Side-chain changes in a minibinder against an anticodon-binding domain-containing protein

The target is an anticodon-binding domain-containing protein, or possibly one domain of it, and the binder is a helical minibinder of 93 residues. All structures and binding effects described here are model predictions, and experiments might tell a different story.

Target sequence: MKKQVIEYAGVPVGIVIPDEDRLKFIAVKYHVHDLDEQRFRNTDEVKLAIRDLLSRQQAKPIHV

Starting binder sequence: SEEEEEEEEEEDAEDYREILKDMYEGLKEIGYDFSKIFNAGDEIDLVFLILFRDILDIFEEKRGKFTREDLEKLMFMYRSLTKLFEYIKASNQ

Computed backbone of the complex, before any changes:
């Protein structure tokens, strides 16, 4: 399985490398460090996890 | 604000700078041709160089005055850089 760079908004945020029958995500941007070293079935799962993570970081309460 | 106690001086930041230097020299010693990265088109090598530059940019911006948050980011970035470094070395043998 080839190495693959994962981008978000056109910017590389990590890579995936083969890990047995899955992919391991190596984060290279701090804002996705919570996903570092996690294992995924495919790159689509990685991208969804990144979107979910960043959505939670942006989903702050409405201003007071 | 609540983060004022994070003004600790950063002797550890000088250690990270030395680590970067050792990585660069180590790649040169094994004959790593930095020009091949741009010619070979391997995206992992490009990500490594971008991360390396980002770390250097932080050193220039902060000029050795790192907050605790800066050190946490640098520690993460160094760990990632080390993983990429070892992967590139293993791939190039």
């Amino acid at each position: 399985m080839k190495k693959q760079v994962i981008e978000y908004a056109g910017v590389p945020v990590g890579i995936v490398i083969p890990d047995e029958d899955r992919l391991k995500f190596i984060a290279v941007k701090y804002h996705v460090h919570d996903l570092d070293e996690q294992r995924f079935r495919n790159t689509d799962e990685v991208k969804l996890a990144i979107r979910d993570l960043l959505s939670r970081q942006q989903a702050k309460p409405i201003h007071v | 604000s609540e983060e004022e106690e994070e003004e600790e001086e950063e002797e550890d930041a000088e250690d990270y700078r030395e680590i970067l230097k050792d990585m660069y020299e180590g790649l040169k010693e094994i004959g790593y041709d930095f020009s091949k990265i741009f010619n070979a088109g391997d995206e992992i090598d490009l990500v490594f160089l971008i991360l390396f530059r980002d770390i250097l940019d932080i050193f220039e911006e902060k000029r050795g005055k790192f907050t605790r948050e800066d050190l946490e980011k640098l520690m993460f970035m160094y760990r990632s850089l080390t993983k990429l470094f070892e992967y590139i070395k293993a791939s190039n043998q």

The starting design rests its second and third helices against the target's strands and loops. From helix 2, binder residues E43, I44, V47 and L51 cover a nonpolar patch made of target V5, I15 and V28, while binder D54 forms a salt bridge with target K29.

On helix 3, binder K73 lies against target Y30, and binder F76 sits among target A27, V28, K29, Y30 and H33. Binder S80 hydrogen bonds to the backbone of target A27 and touches V28 beside it. Binder K83 crosses target I26 and pairs with the target's D36 and E37. Farther along, binder L84 and Y87 meet target I15 and I17, respectively.

Each design below changes binder residues in the incumbent, the best design so far, and is compared with it.

1. F76L+Y87F sends computed binding down sharply. In the incumbent, the F76 ring fits against the target stretch from A27 to Y30 and against target H33, while binder Y87 leans on target I17. Leucine keeps the nonpolar character but gives up the flat ring, and phenylalanine at 87 drops only a hydroxyl. The new design has no reliable pose, and the two effects cannot be separated.

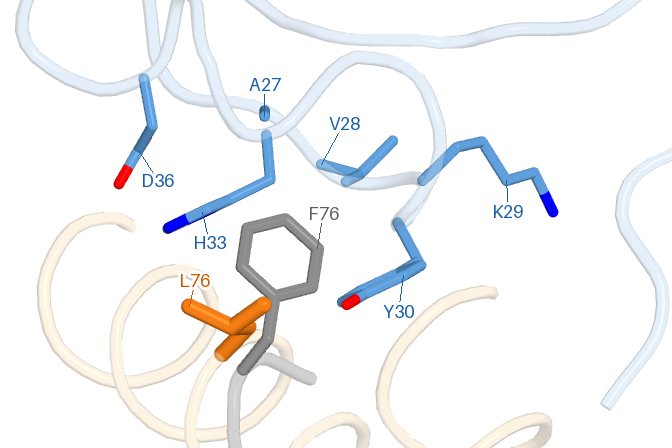
F76L beside target A27, V28, K29, Y30, H33 and D36, with the old side chain in gray, the new one in orange and target residues in blue. Dashes in these pictures mark polar contacts in a single prediction; the text follows the consensus of the predictions, so the two can differ.

2. With D54E+K73S, the modelled interface deteriorates badly. Glutamate keeps the charge that D54 offers target K29 but carries it one carbon farther out, and serine lacks the long chain that K73 lays against target Y30. Either could disturb the fit, though the binder's placement is too uncertain to show how.

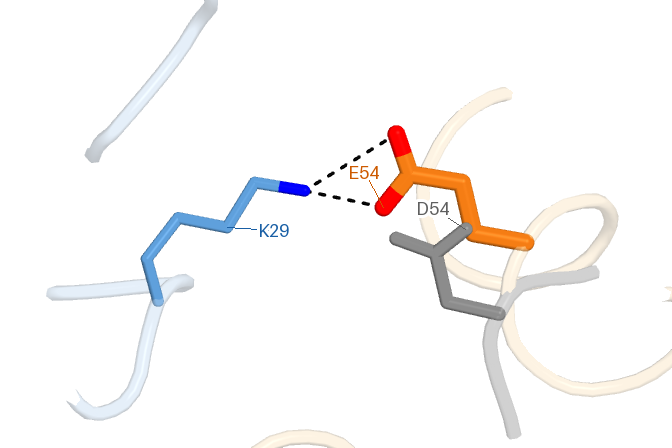
D54E shown with target K29.

3. F76I alone brings a large drop in computed binding. No dependable pose remains in which to follow the former contacts around target Y30 and H33. Isoleucine is hydrophobic too, but it is smaller and branches close to the backbone, so the site probably needs the reach or flat shape of the ring.

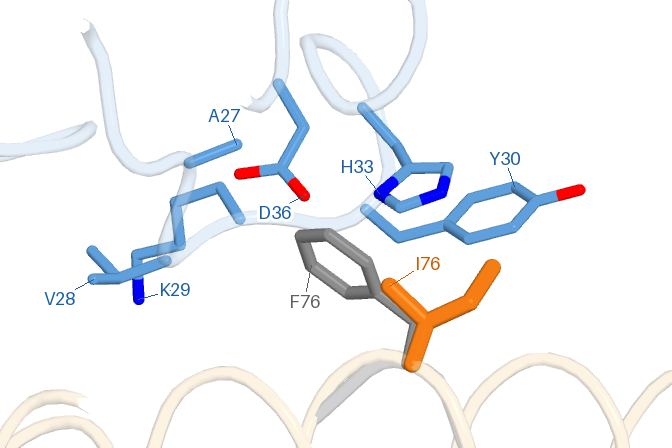
F76I with target A27 through Y30, H33 and D36.

4. Under K73L+L84Y, the modelled interface deteriorates greatly. Leucine removes a positive charge beside target Y30, and tyrosine puts a bulky ring where binder L84 meets target I15. Crowding at 84 is plausible, but the pose is unresolved and neither change is tested alone.

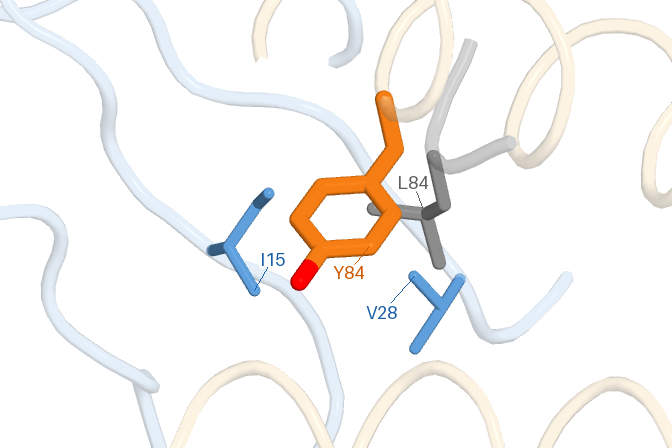
L84Y next to target I15 and V28.

5. Computed binding goes down with E43M, though less steeply than in the earlier designs. Binder E43 rests against target V5, which might seem a natural partner for methionine, yet the model cannot place the new binder with confidence. The carboxylate may contribute something that this nonpolar contact does not reveal.

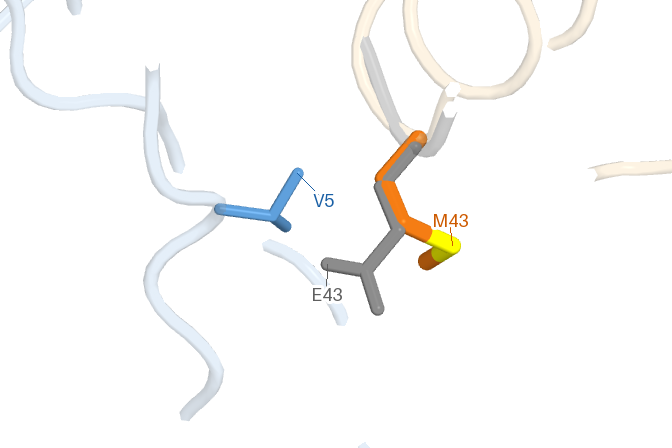
E43M alongside target V5.

6. K73E+Y87E improves the modelled interface greatly, and this design becomes the incumbent. Binder E73 still lies against target Y30 and binder E87 against target I17, while binder S80 loses its contact with target V28. Packing therefore does not explain the gain. The binder is now more negative, which may suit the nearby target lysines K3 and K29, but the credit belongs to the pair. Both changes are carried forward.

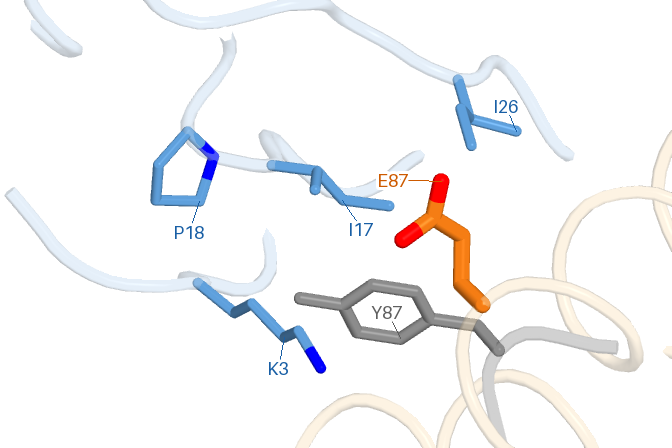
Y87E among target K3, I17, P18 and I26.

7. F76I, now made in the new incumbent, again takes computed binding far down. Here the phenylalanine touches target D36 as well as its earlier partners, and with isoleucine the binder has no well-defined position. The same result in two backgrounds strengthens the inference that the ring anchors helix 3.

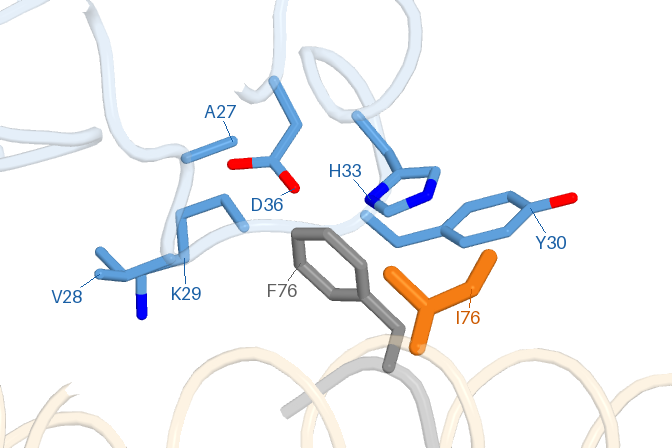
F76I in view of target A27, V28, K29, Y30, H33 and D36.

8. E9L+Y78F leaves computed binding about level. Neither binder position, 9 on helix 1 or 78 on helix 3, keeps a consistent contact with the target before or after. Elsewhere, binder E43 picks up target Q4 and binder V47 picks up target I15, showing that added contacts need not mean a better design. The incumbent stays.

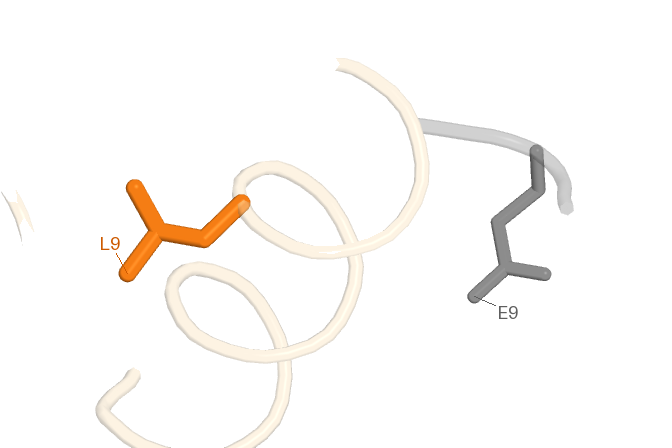
E9L with the old binder overlaid on the new pose and no target residue near enough to draw.

9. The modelled interface deteriorates severely with L51R+E72D. Binder L51 covers target V28, whereas binder E72 only grazes target Y30. Placing a long, charged arginine on a nonpolar patch seems the likelier cause, although aspartate is also less suited to a helix than glutamate. No trustworthy pose is available to help decide.

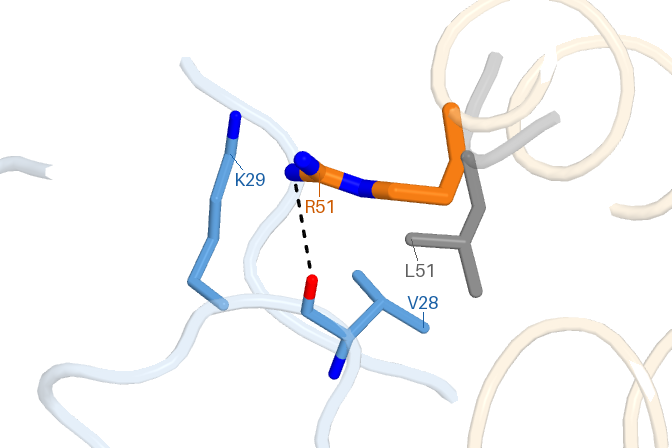
L51R near target V28 and K29.

10. After E43D+E87K, computed binding goes down steeply. Aspartate shortens the side chain that reaches target V5, and lysine reverses the charge beside target I17. Repulsion between the new lysine and target K3 would fit design 6, but the changes come together and the resulting geometry is uncertain.

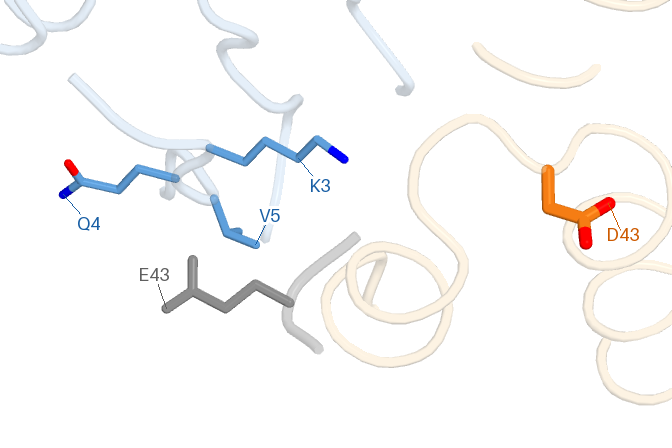
E43D with target K3, Q4 and V5, the variant superimposed on the earlier design's pose.

11. I44V+F76I makes the modelled interface deteriorate sharply. Valine trims the side chain with which binder I44 meets target K3 and I15, the ring at 76 is gone again, and no clear binding mode emerges. Since F76I causes a large loss by itself, this design says little about valine at 44.

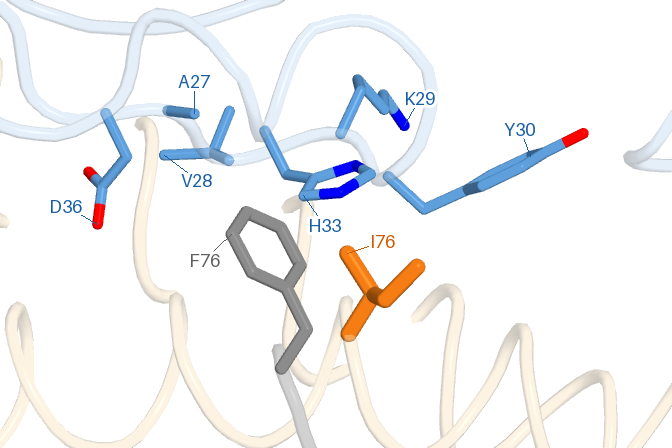
F76I and the target's A27 to Y30 stretch, H33 and D36.

12. For E72P+F76V, computed binding goes down by a wide margin. Binder E72 has only a glancing contact with target Y30, but proline lacks a backbone amide hydrogen and can distort a helix. Valine offers even less surface than isoleucine to the target residues around F76. Both are plausible liabilities, and the model finds no convincing placement.

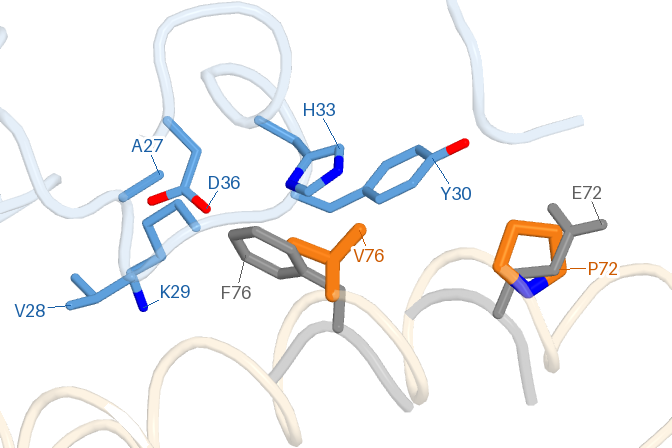
E72P+F76V with target A27 through Y30, H33 and D36.

13. With I44A+E87M, the modelled interface deteriorates markedly. Alanine at 44 still touches target K3 but no longer reaches target I15. Methionine at 87 keeps target I17 and adds I15, at the price of a negative charge. The added nonpolar contact apparently cannot make up for the smaller side chain at 44, the missing carboxylate, or both.

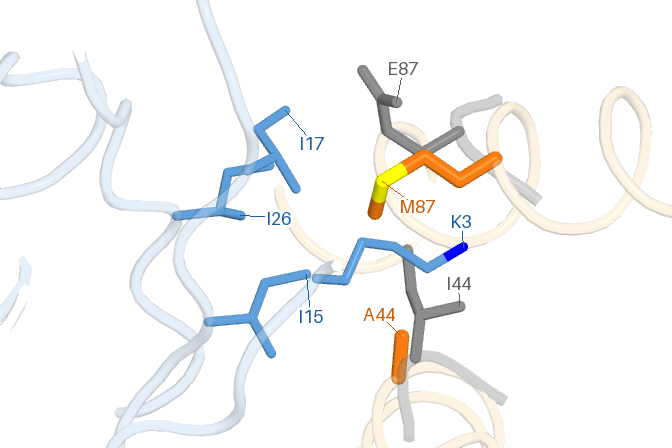
I44A+E87M beside target K3, I15, I17 and I26.

14. E73L+K83F drives computed binding far down. Binder K83 suits its site in two ways: its carbon chain lies along target I26 and E37, and its charged tip forms salt bridges with target D36 and E37. Phenylalanine cannot make those bridges, which is a likely cause. However, leucine also removes the acid beside target Y30, and the new pose is too doubtful to interpret.

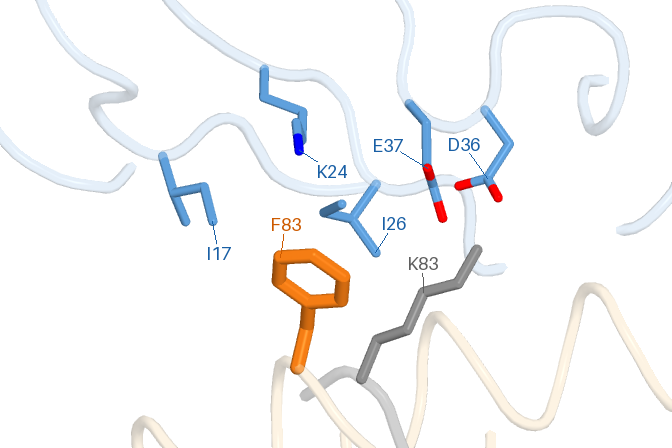
K83F among target I17, K24, I26, D36 and E37.

15. With E86G, computed binding goes up, and the change is carried forward in the new incumbent. Position 86 has no lasting target contact with either residue. Its neighbour, binder E87, gains a backbone hydrogen bond with target K3, while binder F76 loses contact with target V28. Glycine usually destabilizes a helix, but this near the end of helix 3 its flexibility may let the chain settle toward target K3.

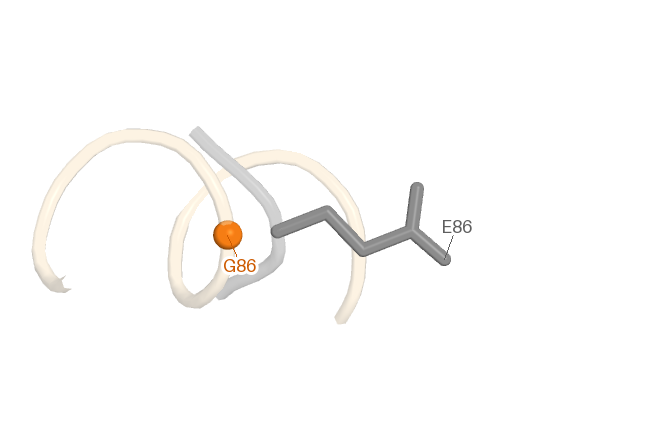
E86G, with no target residue close enough to be shown.

16. I50D leaves the modelled interface about as good as before. Binder I50 only brushes target P12 and K29, and aspartate forms no steady contact there, even with the oppositely charged lysine. Binder E43 also loses its contact with target V5. Position 50 appears to lie on a tolerant rim, and the incumbent is kept.

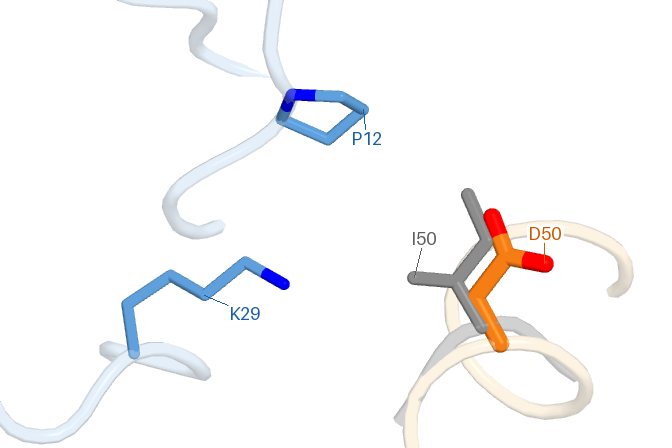
I50D near target P12 and K29.

The best design overall is design 15, which carries K73E+E86G+Y87E. Its computed binding is far above that of the starting design, and its interface is predicted with confidence.

Final binder sequence: SEEEEEEEEEEDAEDYREILKDMYEGLKEIGYDFSKIFNAGDEIDLVFLILFRDILDIFEEKRGKFTREDLEELMFMYRSLTKLFGEIKASNQ

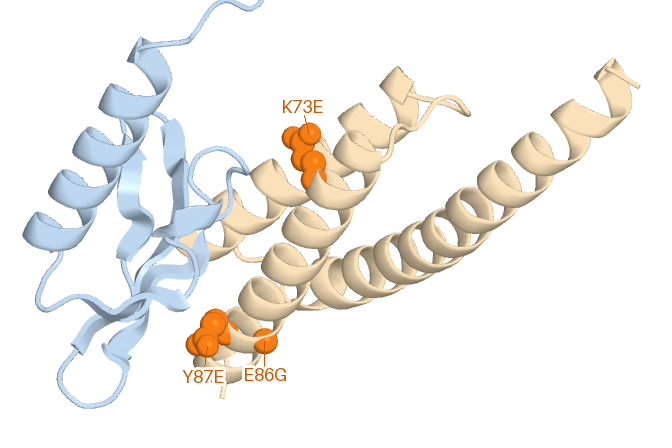
The whole final complex, with the target in pale blue, the binder in pale orange and the side chains that differ from the start as orange spheres.

Against this target, the predictions most clearly favor phenylalanine at binder position 76, set against target A27, Y30, H33 and D36. They also favor keeping the aliphatic binder residues I44, V47, L51 and L84 over the patch formed by target V5, P12, I15 and V28, although V47 is never changed and the others change only in pairs.

Around that core, the favored design matches the target's polar groups. Binder D54 pairs with target K29, binder K83 pairs with target D36 and E37, and binder S80 hydrogen bonds to the backbone of target A27. Glutamate is preferred to methionine at binder position 43, and glutamates at 73 and 87 are favored together. With glycine at 86, the final model has target K3 held by a salt bridge from binder E87 and hydrogen bonds from binder E87 and S91.

The predictions argue against smaller aliphatic side chains at binder position 76. More tentatively, because the evidence comes from paired changes, they discourage a charge at 51, extra bulk at 84, a very small residue at 44, and removal of the positive charge at 83 or the negative charge at 87.